# Shaping a nanobody to a SnoaL-like domain

A surface that mixes charged and nonpolar side chains poses a double problem: a binder must cover the nonpolar patches without burying any charge that lacks a partner. The site examined here, on a SnoaL-like domain-containing protein from Euzebya, was such a surface, with arginines and acidic residues scattered among alanines and valines. All structures and binding effects below were predicted by computation, and none was measured in an experiment.

Target sequence: MTDLAAIREVEQVFVTYFDRVDAKDPEGAAAVFAEDARIDIMTGRVVEGRDAYARTLAAVLGQYGRTSHHVSNFQVTVDGDRAELMAYVDAVHRMKSDGRIWQLWARIVDVLERRDGEWTVVEHTLHGVDSEPPWDAIPDDWYPGHPDRPFADTAS

Starting nanobody (VHH, 121 residues): EVQLVESGGGTVQPGGSLRLSCEVSGTNVSIIFYGWDRQAPGKQRELVATIFNNGNTYYADSVKGRFAISRDKDKNTVYLEMNNLKPEDTAVYYCDVLSQNKETRRFKVSWGQGTQVTVSS

Predicted starting complex, target first:
């Protein structure tokens, strides 16, 4: 009953998404989301909808030089035209402002729907695990989702 | 809610300069960044410039070195100084902000109604 092809298609959505992020293509990256997607960019800081997210991503990526996002450890459940995904993300950013490296370890928890034969993300939640430099040393404007408190007690 | 009022558009010859202004007002929000987008006829809207609260700026490659974004913290006003304008800069320019509602913590991008910039040869 497991649809391995659908699982692979769902995983490919995120491979494509992060490739477009690293290519500095915020519109192309945002295109994996539904128009009305709920996008929690960390700790309950939700951006509503694809267009708002594309603009937010464009601004955020503008602060970075090169980036490298690796997604792995996929856990995918598919039920018809609905899928649920958890994965790990390692994200490395070179900051334009001062040349420092910022690394974020995170998990993503997503819900997708297949619409017109294509998988589209309808809910996306980013859960921070750790960062280097530590969160207390991360300027607030490096990332809009920066929590007021470090990762403690955040559960999805 | 956030309200944005743009001004300063107009028609100039190539090589000319314009300064756009945008007054931003709103209650119960924190502004995360201010920016300018533009949309030329038949093209997609594109990011032009962003300024964050700490003064860090970002520019599209097509305008870097010619445009300067700035803000007046006391007046909640963002500016775009456009120098050495080219015909390809012709577009409707939109002020935008990313704001966070202080009660719900939700983020929202708001755009103004736009101001026309025309660079005619």
């Amino acid at each position: 009953m497991t649809d391995l092809a659908a699982i692979r298609e769902v995983e490919q959505v995120f491979v494509t998404y992060f490739d477009r992020v690293d290519a500095k293509d915020p519109e192309g990256a945002a295109a994996v989301f539904a128009e009305d997607a709920r996008i929690d960019i960390m700790t309950g800081r939700v951006v509503e909808g694809r267009d708002a997210y594309a603009r937010t991503l464009a601004a955020v990526l503008g602060q970075y030089g090169r980036t490298s996002h690796h997604v792995s450890n996929f856990q995918v459940t598919v039920d018809g035209d609905r899928a649920e995904l958890m994965a790990y993300v390692d994200a490395v950013h070179r900051m334009k402002s001062d040349g420092r490296i910022w690394q974020l370890w995170a998990r993503i928890v997503d819900v997708l729907e297949r619409r017109d034969g294509e998988w589209t993300v309808v809910e996306h939640t980013l859960h921070g695990v750790d960062s280097e430099p530590p969160w207390d040393a991360i300027p607030d404007d490096w990332y809009p989702g920066h929590p007021d408190r470090p990762f403690a007690d955040t559960a999805s | 809610e956030v309200q944005l009022v743009e001004s300063g558009g107009g028609t100039v010859q190539p090589g000319g300069s314009l300064r756009l202004s945008c007054e931003v007002s709103g209650t119960n929000v924190s502004i995360i960044f201010y920016g300018w987008d533009r949309q030329a006829p038949g093209k997609q809207r594109e990011l032009v410039a962003t300024i964050f609260n700490n003064g860090n700026t970002y520019y599209a490659d097509s305008v870097k070195g010619r445009f300067a974004i700035s803000r007046d913290k006391d007046k909640n006003t963002v500016y775009l100084e456009m120098n050495n304008l080219k015909p390809e800069d012709t577009a409707v320019y939109y002020c935008d902000v990313l704001s966070q509602n202080k009660e719900t913590r939700r983020f929202k991008v708001s755009w103004g109604q736009g101001t026309q910039v025309t660079v005619s040869s």

Residues are numbered sequentially along each chain, without an antibody numbering scheme. Substitutions always refer to the nanobody, and each variant was built from and compared with the incumbent, the best design up to that point.

## The three binding loops

The starting nanobody had no reliable pose on the target, so its residues had no assignable contacts. The first variant, F33->D + D96->Y + F107->Q, altered CDR1 and CDR3. It ranked lower and also lacked a reliable pose, leaving no contacts to explain the result.

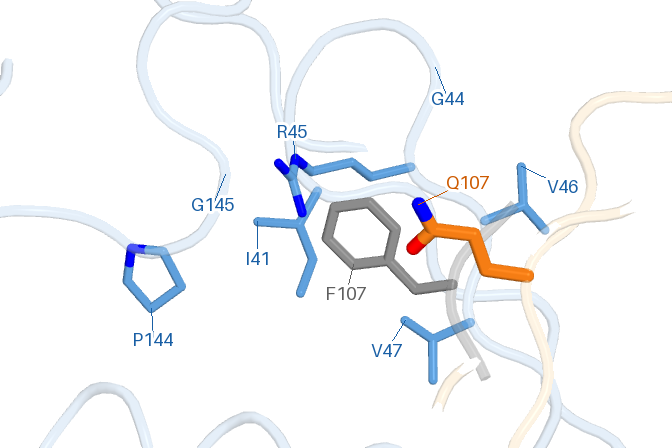
F107->Q is shown near target I41, R45, V46, V47 and P144, with the old side chain gray, the new one orange and target residues blue. Dashes in these pictures mark polar contacts in a single prediction; only those that persist from model to model count as bonds in the text.

D96->E alone lengthened an acidic CDR3 side chain by one methylene group. This too ranked lower. Neither version settled on the target, so the structural cause remained unknown.

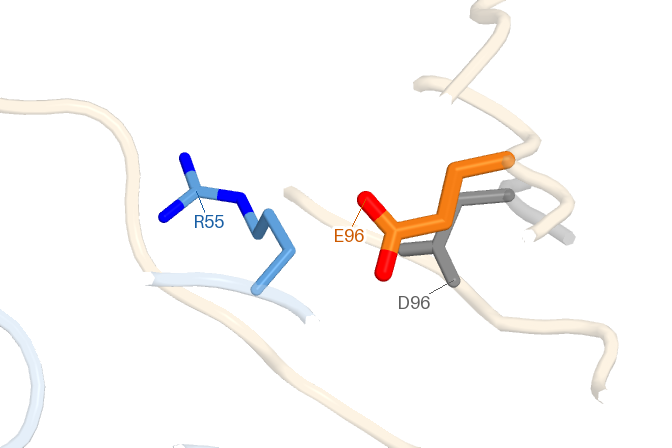
D96->E is shown with target R55.

F52->W + R105->K enlarged an aromatic ring in CDR2 and exchanged one basic residue for another in CDR3. The variant ranked far higher and became the incumbent. A credible pose emerged, with W52 lying against target A59, V60, Q63, D141 and P144, while K105 only grazed target G44, R45 and V46. The broad indole ring probably anchored the complex by spanning a helix and a loop, although the two substitutions were not tested apart.

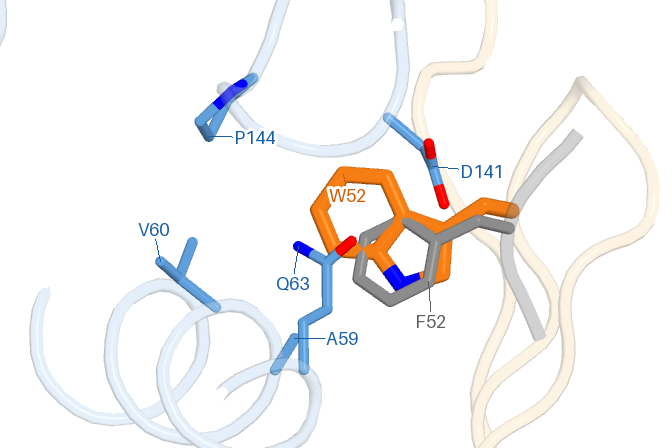
F52->W is shown with target A59, V60, Q63, D141 and P144.

## The target helix and the D141 loop

In the new incumbent, F33 rested on target A59, Y58 on target G62 and Q63, and V109 on target A52 and R55. F33->I + Y58->F + V109->F changed all three and ranked far lower. The pose was no longer dependable. A phenyl ring may have been too large at position 109, but the loss of the ring at 33 or the hydroxyl at 58 could also have been responsible.

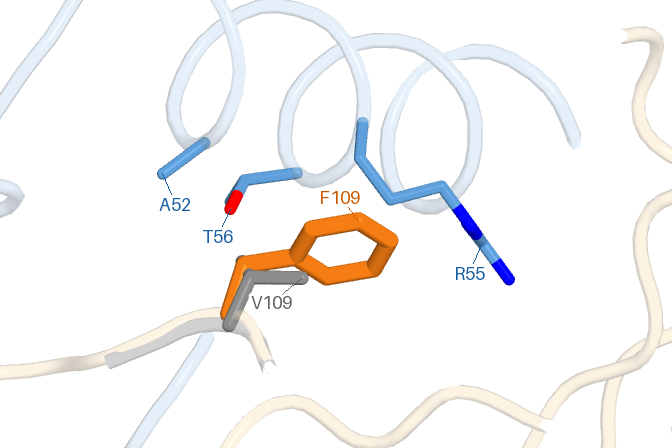
V109->F, overlaid on the earlier design's pose, is shown with target A52, R55 and T56.

N54->D + N56->S + Y58->P replaced two CDR2 asparagines, both hydrogen-bonded to target D141, and the tyrosine beside target G62 and Q63. The ranking fell steeply, and no clear pose remained. Aspartate would have set one negative charge against another, serine had less reach, and proline could have distorted the backbone. Their separate costs could not be resolved.

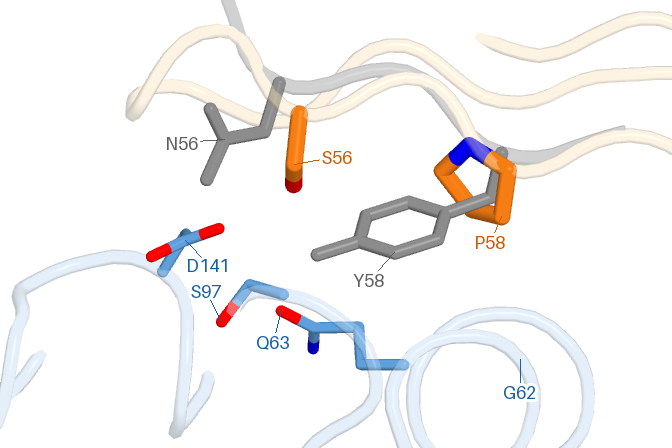
Y58->P and N56->S, overlaid on the earlier design's pose, are shown with target G62, Q63, S97 and D141.

N54->S changed just one of those hydrogen-bond partners of target D141. It ranked about level with the incumbent, which was retained. Serine kept both the hydrogen bond and the packing, suggesting that a small hydroxyl could do the work of the amide here.

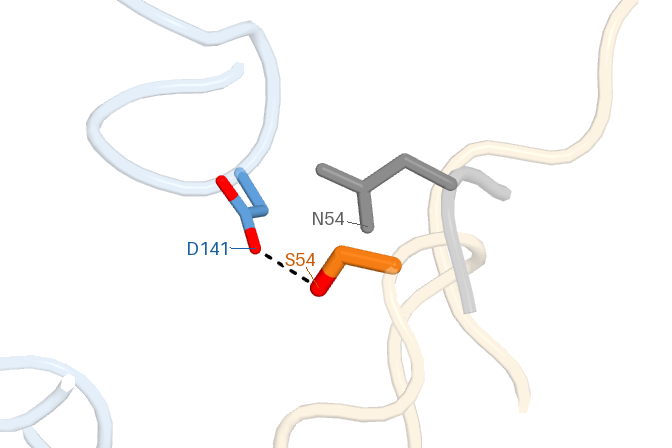
N54->S is shown with target D141.

The next variant was T50->H + R106->H + V109->T. T50 had brushed target R55 and A59, and V109 had lain against target A52 and R55. R106 had contacted target V46 and formed a salt bridge with target E48, despite the nearby positive charge of target R38. The combination ranked far lower and could not be placed with confidence. Losing the salt bridge was one plausible cause, alongside added bulk at 50 and added polarity at 109.

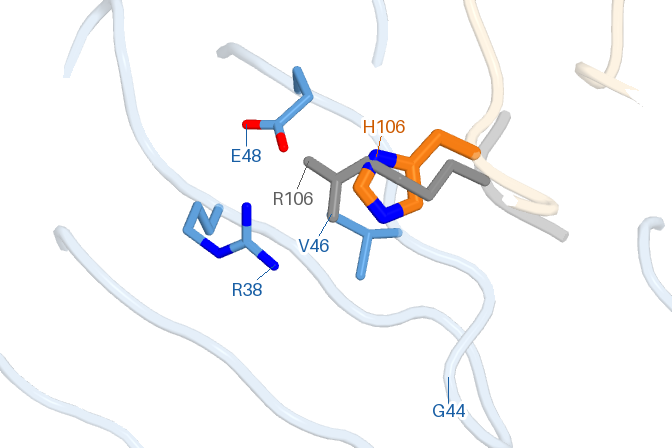
R106->H is shown with target R38, G44, V46 and E48.

T50->I + Y58->F removed two hydroxyl groups, one from a residue skimming target R55 and A59, the other from the ring against target G62 and Q63. Conservative as it looked, the pair ranked far lower, with no convincing pose. The earlier contacts did not explain so large a drop. Y58->F had now appeared in two much poorer variants, but never alone.

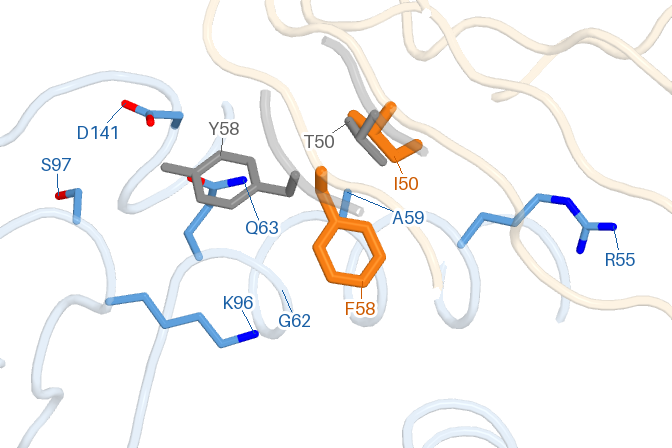
Y58->F and T50->I are shown with target R55, A59, G62, Q63 and D141.

F33->R exchanged the ring covering target A59 for a long, charged side chain. This single substitution ranked far lower and left the pose uncertain. The methyl group of alanine offered nothing to a charge, and target R55, one helical turn away, may have repelled it.

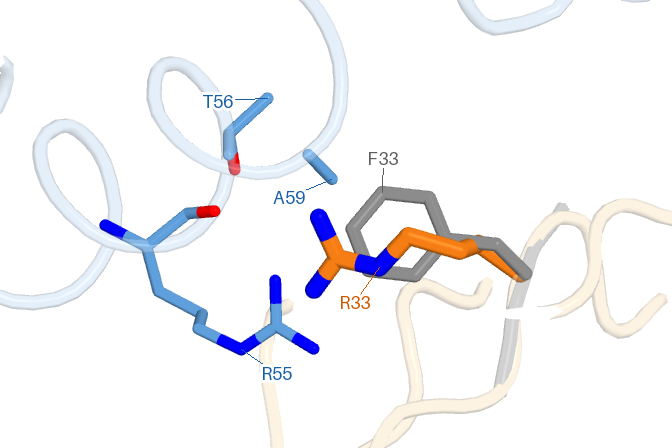
F33->R, overlaid on the earlier design's pose, is shown with target R55, T56 and A59.

N54->F put an aromatic ring where the amide had bonded to target D141. The result ranked far below the incumbent, and the binding mode became unclear. Since serine had been tolerated, the position seemed to need a small polar group. Phenylalanine could not supply the hydrogen bond and may have crowded the carboxylate.

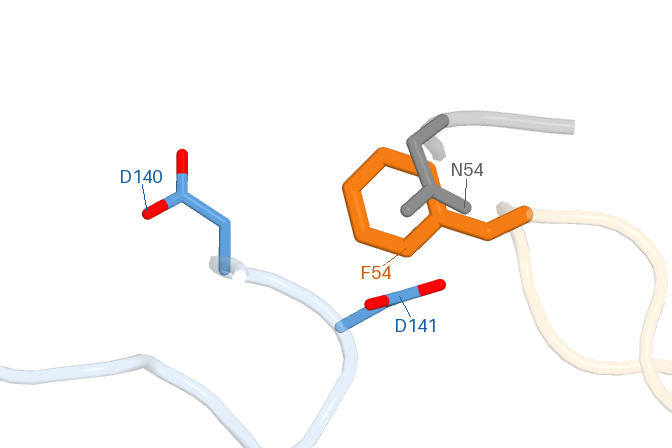
N54->F is shown with target D140 and D141.

D96->E was then tried in a background where D96 packed against target R55 and formed a salt bridge with it. It ranked far lower, and the model lost its defined pose. The charge was unchanged, so length was the likely problem: glutamate may have overshot the arginine or fitted poorly within the nanobody itself. The latter would also suit its earlier, lower ranking.

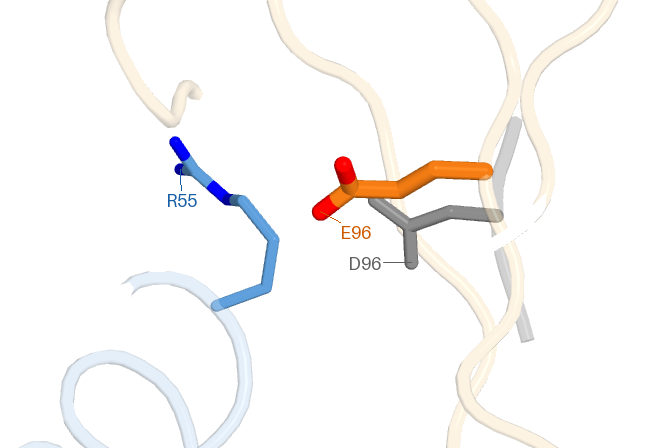
D96->E is shown with target R55.

W52->H + N56->K + R106->F altered the large ring between target A59 and P144, a hydrogen-bond donor to target D141, and the salt-bridge partner of target E48. Together they ranked far lower, without a trustworthy pose. Lysine might in principle have paired with the aspartate, but any such benefit could have been outweighed by the smaller ring and the lost charge at 106.

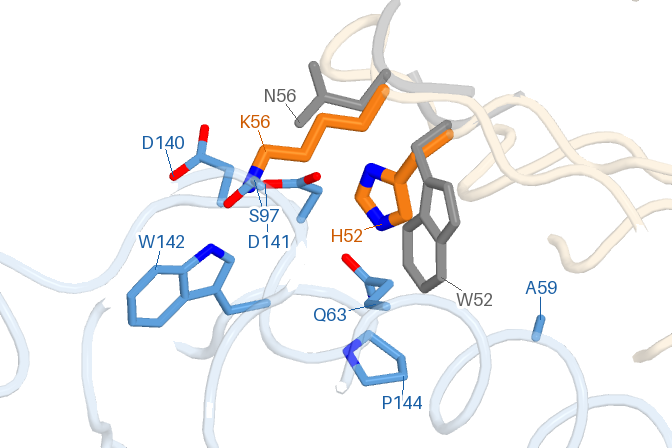
W52->H and N56->K, overlaid on the earlier design's pose, are shown with target A59, Q63, D140, D141 and P144.

G35->T + W52->Y added a side chain where glycine had just reached target R55, and narrowed the ring that contacted target A59, V60, Q63, D141 and P144. Again the variant ranked far lower and had no secure placement. Every design without tryptophan at 52 had lacked a reliable pose, which argued for that ring, although threonine could itself have crowded position 35.

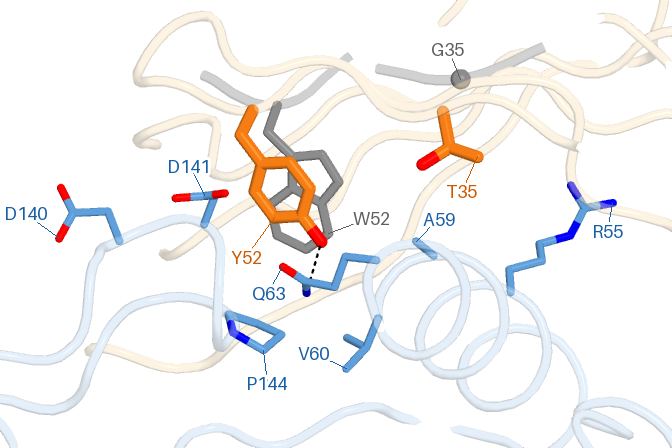
W52->Y and G35->T are shown with target R55, A59, V60, Q63, D141 and P144.

## CDR3 and the target strands

F107->L changed a residue that lay across target I41, R45, V47, P144 and G145 and made a backbone-to-backbone hydrogen bond with target V46. This variant ranked higher and took over as the incumbent. Leucine gave up target P144 and G145 but preserved the strand contacts and the backbone bond. A smaller, more flexible hydrophobic group perhaps fitted the strands more comfortably, despite covering less surface.

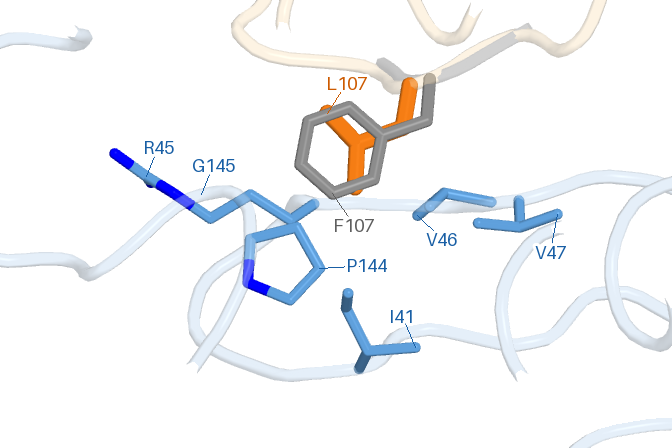
F107->L is shown with target I41, R45, V46, V47, P144 and G145.

Q100->E + K102->E + K105->R followed. Q100 had made glancing contact with target R45 and G145, K102 had no consistent partner, and K105 had leaned on target R45. The three together ranked higher and were carried forward.

E100 formed a salt bridge with target R45, while E102 still made no stable contact. R105, a return to the starting residue, paired with target D148, though it sat near the like charges of target R45 and R149. Elsewhere, nanobody Y58 packed on target Q63 and gained a hydrogen bond to target D141. Better charge pairing probably helped, but no one substitution could be credited.

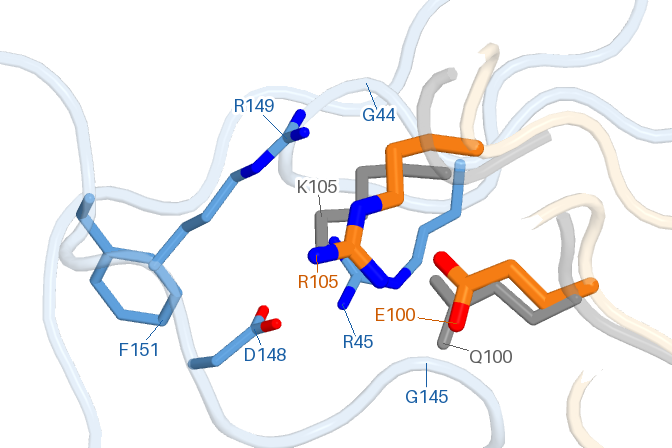
K105->R and Q100->E are shown with target R45, G145, D148 and R149.

## CDR2 at target D141

N56->I replaced an amide that packed against target D141 and hydrogen-bonded to it with a nonpolar group of similar size. It ranked far lower. Isoleucine still touched the aspartate, but the hydrogen bond was gone, and nanobody Y58 lost both its bond to target D141 and its contact with target Q63. The carboxylate was apparently left covered but short of polar partners.

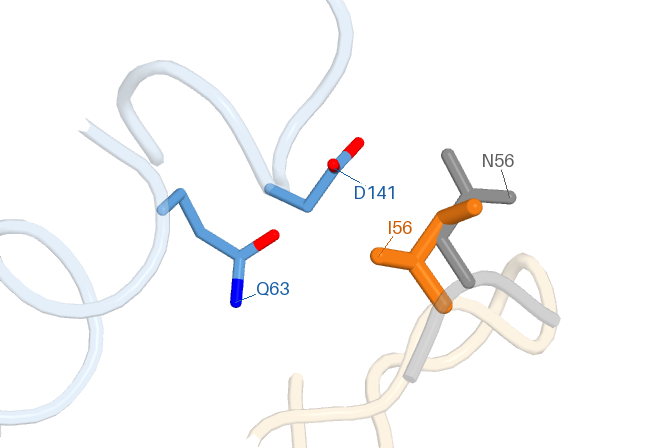
N56->I is shown with target Q63 and D141.

## The complete interface

The best design overall carried F52->W + Q100->E + K102->E + F107->L. It ranked far higher than the start and had a confidently predicted interface.

Final nanobody: EVQLVESGGGTVQPGGSLRLSCEVSGTNVSIIFYGWDRQAPGKQRELVATIWNNGNTYYADSVKGRFAISRDKDKNTVYLEMNNLKPEDTAVYYCDVLSENEETRRLKVSWGQGTQVTVSS

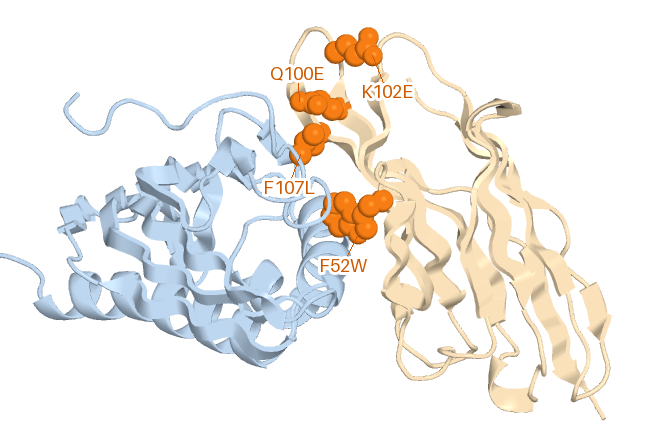
The whole final complex is shown with the target pale blue, the nanobody pale orange and the side chains that differ from the start as orange spheres.

The predictions favored a broad aromatic ring, tryptophan, at nanobody position 52, bridging target A59 and V60 to target P144, with nanobody F33 also covering target A59. At 107 they preferred leucine to phenylalanine beside the backbone bond to target V46. Target D141 was best met by hydrogen-bond donors: asparagine or serine at 54, asparagine at 56 and, in the final model, tyrosine at 58.

The favored charges faced opposite ones. Nanobody D96 and framework D37 paired with target R55, while nanobody E100, R105 and R106 paired with target R45, D148 and E48, respectively. Of these, only position 96 was tested alone.

Single substitutions argued against nonpolar groups at 54 or 56, arginine at 33 and a longer acid at 96. Smaller rings at 52, and changes at 35, 50, 58, 106 and 109, ranked lower only in combinations, so the predictions counseled caution there without identifying which change did the harm.